Redesigning a minibinder against a bacterial HEPN domain protein

The target, from a bacterial HEPN domain-containing protein: MEDEIKGLSQYRLEKAKLDLEAAKLNYENNLYSQSINRSCYAVFHAVRALLSYERFDSKKHSGIISYFNLNYINAGKIDKKFSKILMSAEKIRINTDYLDFYIVSKEDTKKQIENAEEFIIEIENFIKSNYK

The starting binder, 84 residues long: GLAALAEFLGMDEEDLEEYLAEIEEYMDPENYQDLMEELKNAKNPEEALDILLFYYKIASMLRKQGGKMTPEEAKVLIKVAKRQ

Backbone model:
């Protein structure tokens, strides 16, 4: 059972890293909309990897975000900078998922790649330090 | 106040202000007041966040329409969207 949780977390972290690599590749090919979407997916895969250790999952992004904010950010376990990254990813996802056309700048795309990379690093380090 | 809501949500106050300002920019005063009342009456942080993100989504749709939807039509849109 504990091995299953660790396996699920590692799988989600691997998915997050693959999404980040896809975001970088899309960015290099000037596919900014595709790139920024991949960065957002990476952030959500990473946070879900962390939440697997609490046996928490939700079909709604609001559930994922709320759980993370209350149990890690408000609890003082993770710097609130990472809540900003998660909230930004959700805002971008909303704008790209529900609009016929959404123009994404090269600068915004690069920023979201950097945010996703930093988020994955923080989550991985936190898991290594706090879960065995 | 805003600080109390931000803490309840687990959000930085500046981020919450940005979300609310973007919603208020594109949403009529009556529907914006409904948002604020729903947030006030939210039972828990997840519900409050769900309400905030829902209204942000509606505001984003209204932005793309260039503000051509009446407050009454926006209220119908909100009502229909809540059923989905």

The site was a largely helical face of the target, running from K60 and S62 past M87, K91 and I94 to a loop around L99. The binder met it with its fourth helix, its second helix and the loop preceding the second. All structures and outcomes here were computed rather than measured, with each change judged by how a model rated the predicted interface. Replacements always refer to the binder, and each mutant was built on and compared with the best design so far.

1. E22N+K57M ranked lower than the starting design. In the binder's second helix, E22 had formed a salt bridge with target K91, while K57 in the fourth helix had lain against target I94 and Y98. Neutral asparagine cannot keep a salt bridge, which may have mattered. The model could not place this mutant reliably, however, so its new contacts were unknown.

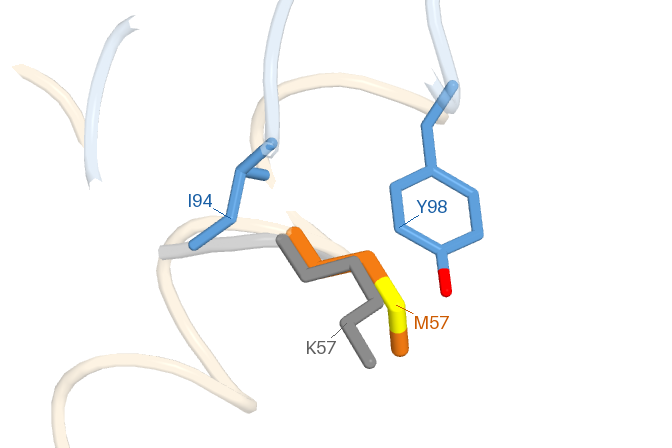
K57M near target I94 and Y98, with the old side chain gray, the new one orange and target residues blue. The close-ups each come from a single predicted structure, whose polar contacts are dashed; the discussion ignores those that don't recur across predictions.

2. S60P+K64Y was predicted to be harmless but no improvement, and was not kept. Late in the fourth helix, proline exchanged the serine's hydrogen bond to target N95 for contact with target L99. Tyrosine lost the lysine's contact with L99 and found no lasting partner. This end of the helix seemed tolerant, although gains and losses may have cancelled.

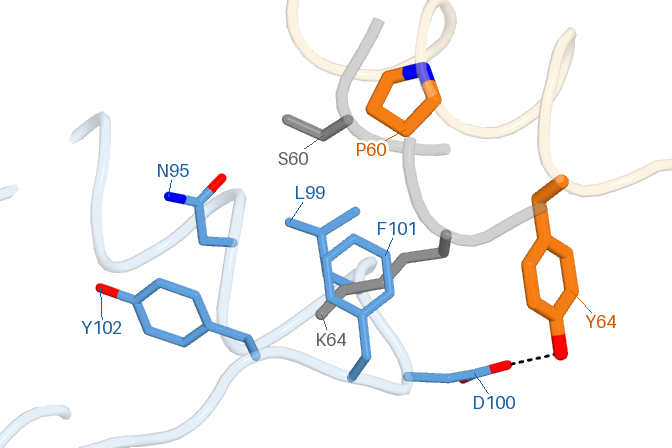
S60P+K64Y beside target N95, L99, D100, F101 and Y102.

3. D50N+L53K was a far poorer predicted binder, with no dependable pose. Midway along the fourth helix, D50 had made a salt bridge to target K60 and a hydrogen bond to target S62, and L53 had rested on target S62, E90 and I94. Removing a paired charge and putting a new charge into a packed spot could each have been costly.

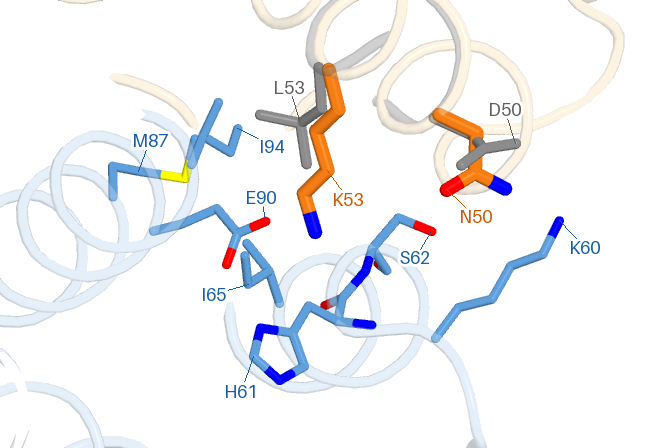
D50N+L53K, laid onto the earlier design's pose, with target K60, S62, E90 and I94.

4. L9M+Y19W ranked far higher and became the best design so far. Position 9, in the first helix, only grazed target N69 before and after. In the second helix, tryptophan kept the tyrosine's packing against target M87 and K91 but gave up its hydrogen bond to the M87 backbone. A broader ring plausibly suited the methionine and the lysine's hydrocarbon stem, though the contacts did not explain so large a gain, and neither replacement was tested alone.

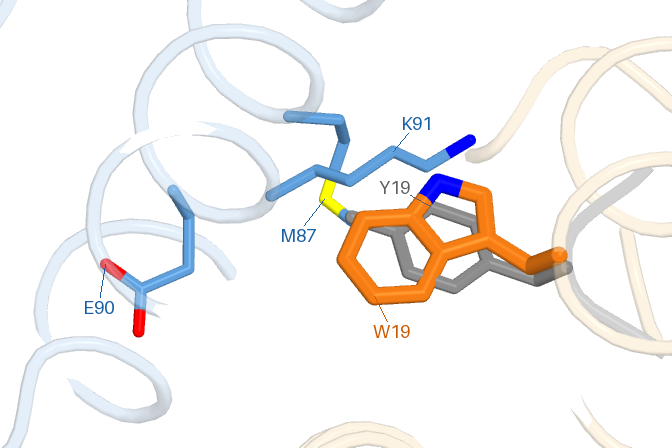
Y19W beside target M87, E90 and K91.

5. L49H+Y56R was much less likely to bind, by the model. Both positions lay in the fourth helix. Histidine kept the leucine's contacts with target S62, I65, S66 and M87 and added a hydrogen bond to target N69. Arginine still reached target I94 and N95 but lost the tyrosine's packing on K91 and N95. The extra hydrogen bond apparently could not offset more polar side chains in packed positions, one of them a positive charge near target K91.

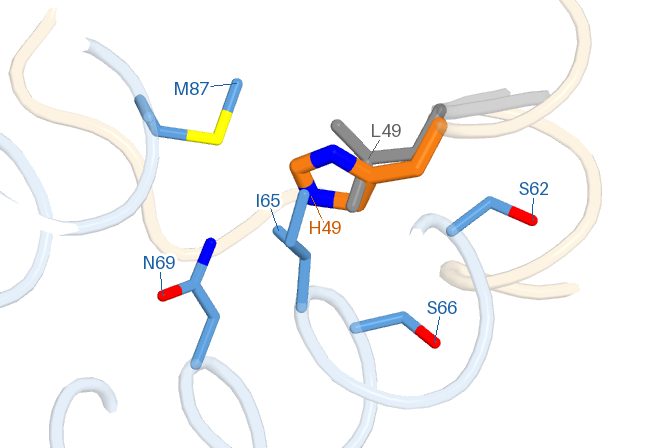
L49H among target S62, I65, S66, N69 and M87.

6. E46H+L53H was predicted to be very harmful. Near the start of the fourth helix, H46 stayed against target S62 and G63 and gained hydrogen bonds to both. H53 formed a hydrogen bond with target E90 but lost the leucine's contact with target I94. Again, new polar bonds did not bring a better result, perhaps because nonpolar packing at position 53 was worth more.

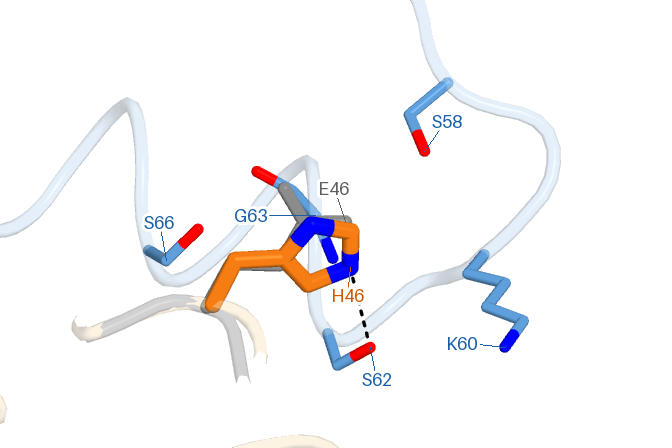
E46H near target K60, S62, G63 and S66.

7. L53F+K57A was a better predicted binder, and both replacements were carried forward. Phenylalanine retained the leucine's contacts with target S62, E90 and I94 and extended to I65 and M87. Alanine still touched target Y98 but no longer I94, which the binder's W19 now reached. Fuller coverage of the hydrophobic patch by F53 was a likely explanation, though shortening residue 57 may also have helped.

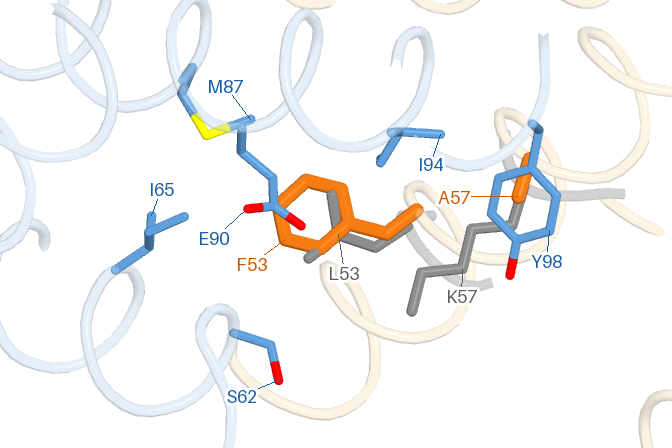
L53F+K57A with target S62, I65, M87, E90, I94 and Y98.

8. W19L+E22A ranked far lower. Tryptophan had spanned target M87, K91 and I94, whereas leucine reached only K91. Alanine lost the glutamate's salt bridge to K91 and made no persistent contact. The second helix thus gave up both nonpolar coverage and a charge pair, and either loss could have driven the drop.

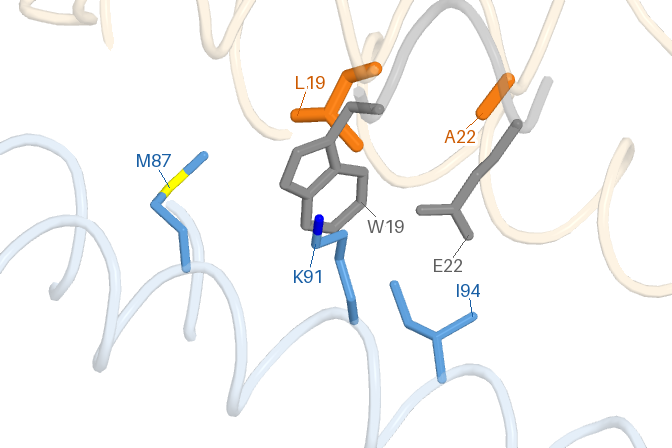
W19L+E22A facing target M87, K91 and I94.

9. M11H+E22K made a much poorer predicted binder. In the loop before the second helix, histidine preserved the methionine's contact with target M87 and added a hydrogen bond to target S83. K22 lost the salt bridge to target K91, and the binder's W19 came away from target I94. Repulsion between the two lysines was a plausible cause, consistent with the earlier mutants that lacked E22.

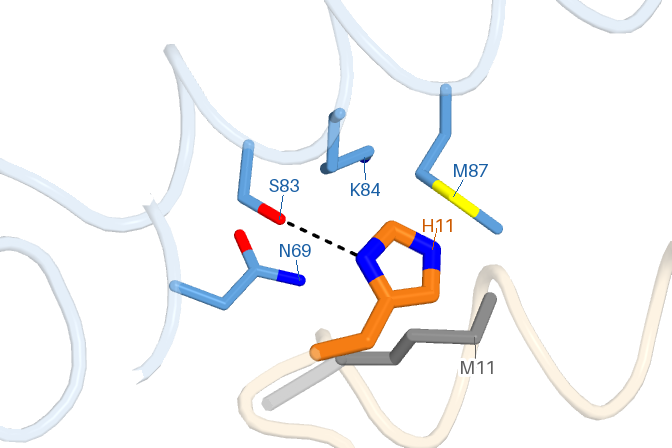
M11H near target N69, S83, K84 and M87.

10. With E7T+M9T the ranking was essentially unchanged, and the best design so far stood. These first-helix residues formed hydrogen bonds to target N74 and N69, respectively, through their backbones, and both bonds survived. Contacts of that kind depend little on the side chain, which probably explained the tolerance.

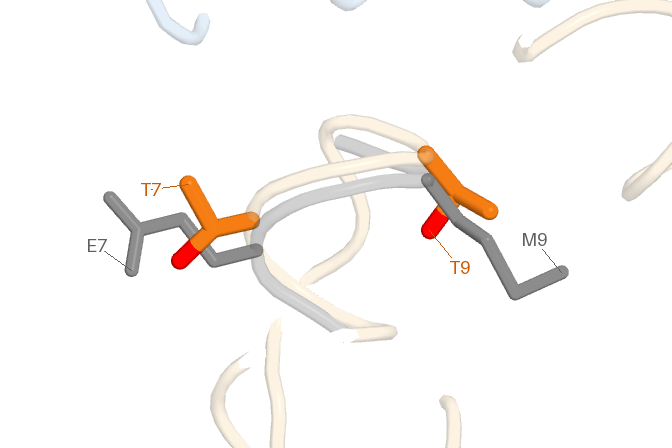
E7T+M9T, with no target residue close enough to be drawn.

11. F53Q+Y56E was far less likely to bind, according to the model. Glutamine gained a hydrogen bond to target E90 but lost the ring's contacts with target S62, I65 and M87. Glutamate kept the hydrogen bond to target N95 and the contact with I94, while losing the packing on K91 and N95. Exchanging both aromatic rings for polar groups probably left the hydrophobic center poorly covered.

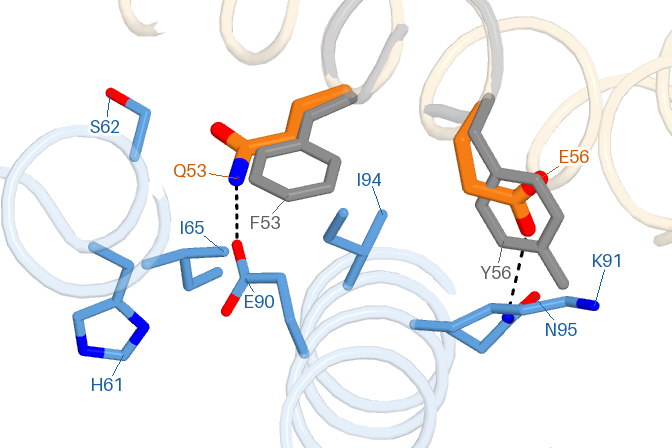
F53Q+Y56E among target S62, I65, E90, K91, I94 and N95.

12. E46Q+Y56E also ranked far lower. Glutamine remained on target S62 and G63 but lacked the salt bridge that E46 made with target K60 in the best design so far. E56 touched target K91 and bonded to N95 but lost I94, and the binder's W19 slipped off target M87 and I94. Y56E had now appeared in two large drops, suggesting that the hydrogen bond to N95 was no substitute for the ring.

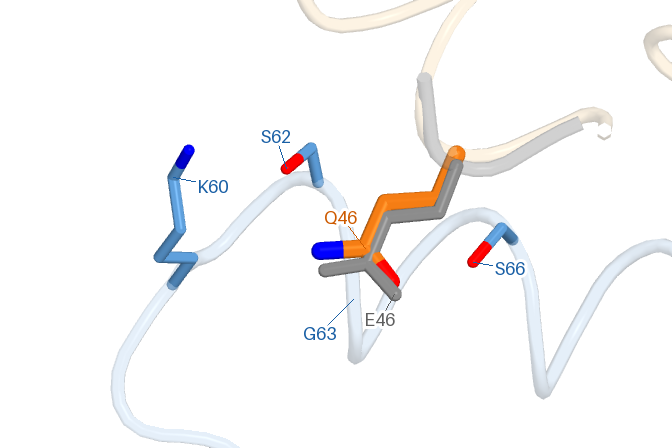
E46Q beside target K60, S62, G63 and S66.

13. E7R+F53V was predicted to be strongly harmful. Arginine kept the backbone hydrogen bond to target N74. Valine touched only target E90 and K91, leaving the phenylalanine's hydrophobic partners I65, M87 and I94. The binder shifted on the target, and its W19 and E22 lost their contacts with K91. Being nonpolar was apparently not enough at position 53, where the side chain also needed reach.

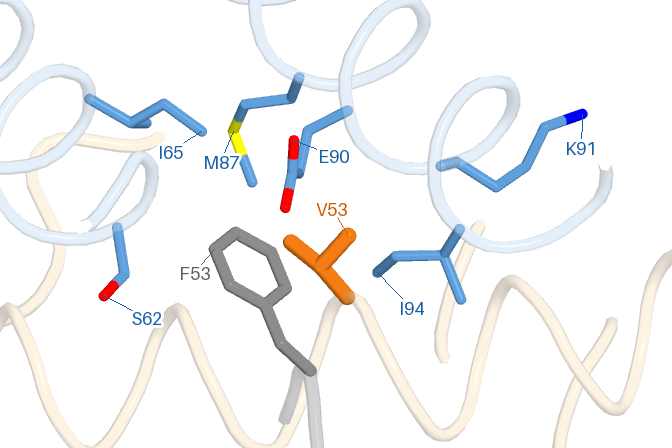
F53V with target S62, I65, M87, E90, K91 and I94.

14. E22D+Y56V was a poorer predicted binder. The shorter aspartate preserved the salt bridge with target K91 but no longer lay against it. Valine kept only target I94, losing the tyrosine's contacts with K91 and N95. The drop was smaller than with a charged residue at 56, perhaps because valine stayed nonpolar, although the accompanying replacements differed.

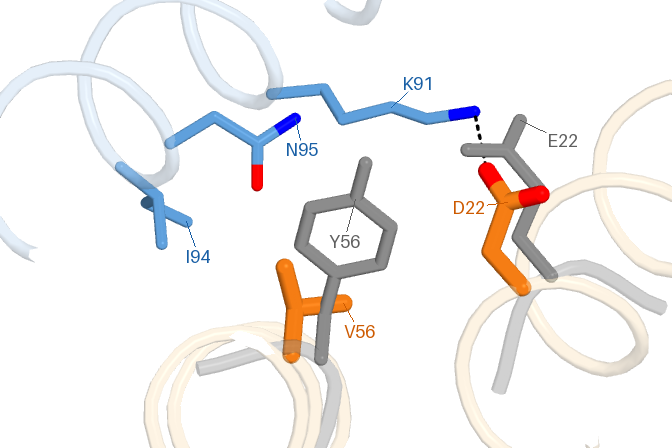
E22D+Y56V facing target K91, I94 and N95.

15. D15E+E46H ranked lower. In the second helix, the longer glutamate settled against target K84 and M87, which aspartate had only brushed. H46 again formed hydrogen bonds to target S62 and G63, at the expense of the salt bridge to target K60. Every mutant lacking E46 had fallen, hinting that an acid suited this spot, though it was never replaced alone.

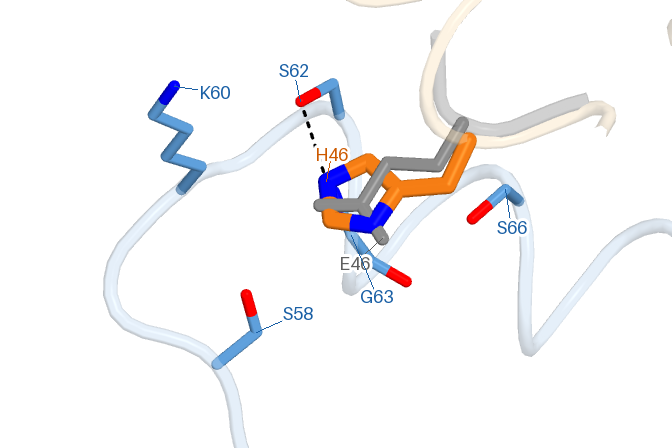
E46H alongside target S58, K60, S62, G63 and S66.

16. F8K+K64E was more likely to bind, by the model, and became the best design so far. In the first helix, F8 had skimmed target L70, and lysine made no regular contact. At position 64, glutamate gave up a salt bridge with target D100 but lay against L99 and D100 and accepted hydrogen bonds from the backbone of D100 and F101. The binder's I78 also met target Y98. Backbone NH groups are good partners for a carboxylate, which may have outweighed the nearby like charge, but a contribution from F8K could not be excluded.

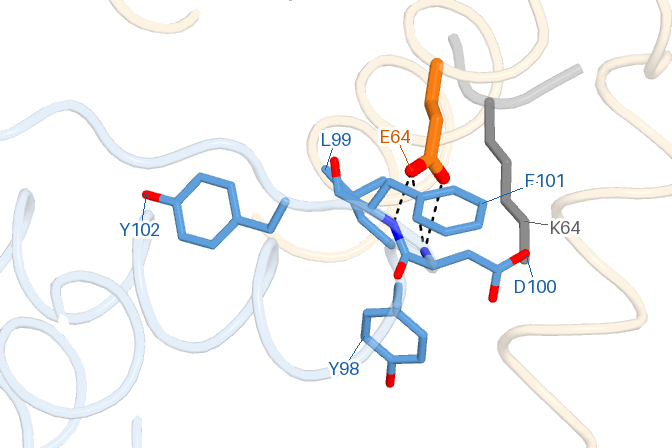
K64E at the target loop of Y98, L99, D100, F101 and Y102.

17. D15L+P45G was predicted to be harmful. Leucine made closer contact with target K84 and M87 than aspartate had. Position 45 only just reached target S66 as either proline or glycine, and the binder's E64 lost its packing on target D100. The contacts explained little, though a flexible glycine might have loosened the start of the fourth helix.

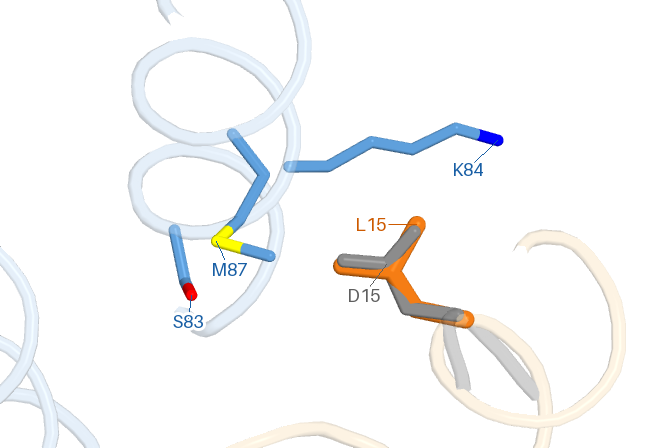
D15L near target S83, K84 and M87.

18. D15L+M61V ranked about level with the best design so far and was not kept. Leucine again rested on target K84 and M87. In the fourth helix, valine drew back from target Y98, which methionine had packed against, while the binder's K82 moved onto it. Since D15L was tolerated here, P45G was the likelier cause of the previous drop, unless M61V had masked a cost.

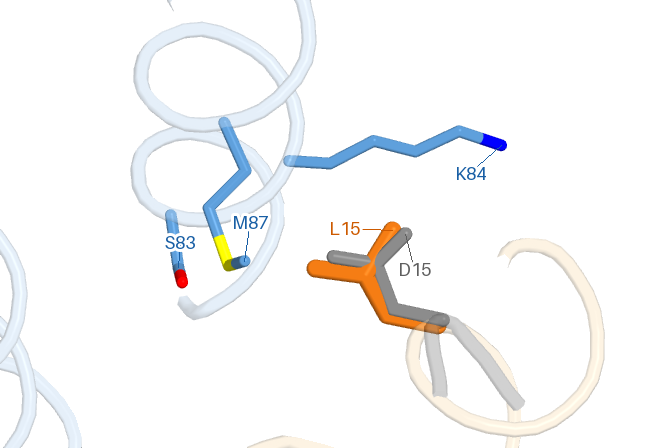
D15L with target S83, K84 and M87.

The best design overall was mutant 16, carrying F8K+L9M+Y19W+L53F+K57A+K64E. It ranked far higher than the starting design, and its interface was predicted with confidence.

Its sequence: GLAALAEKMGMDEEDLEEWLAEIEEYMDPENYQDLMEELKNAKNPEEALDILFFYYAIASMLREQGGKMTPEEAKVLIKVAKRQ

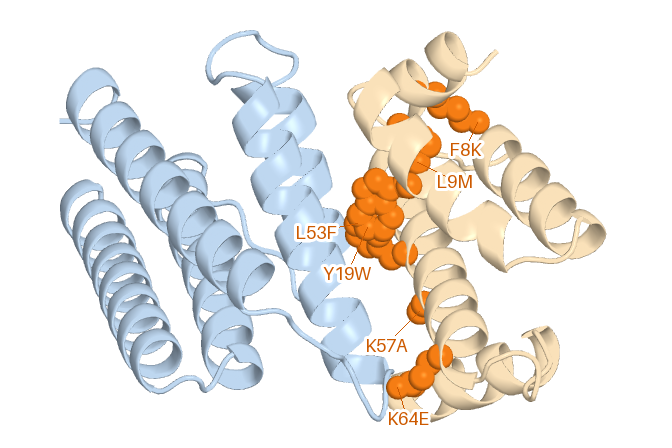
The final complex, with the target pale blue, the binder pale orange and side chains that differ from the start as orange spheres.

For this target, the predictions favored large aromatic side chains over the patch formed by target I65, M87, I94 and the stem of K91. The binder's W19, F53 and Y56 supplied them, with nonpolar L49 alongside and Y56 also bonding to target N95. Around that center, the model preferred acids facing the target's lysines, with E22 at K91 and E46 and D50 at K60. The best design also had a small residue at 57 beside target Y98, and a glutamate at 64 reaching the backbone of target D100 and F101. Binder positions 7, 9 and 15 appeared more forgiving.

The predictions disfavored small, polar or charged replacements for the central rings, loss or reversal of the lysine-facing acids, and probably glycine at 45. Because replacements came in pairs, each assignment remains an inference, but added hydrogen bonds repeatedly failed to make up for lost packing or lost salt bridges.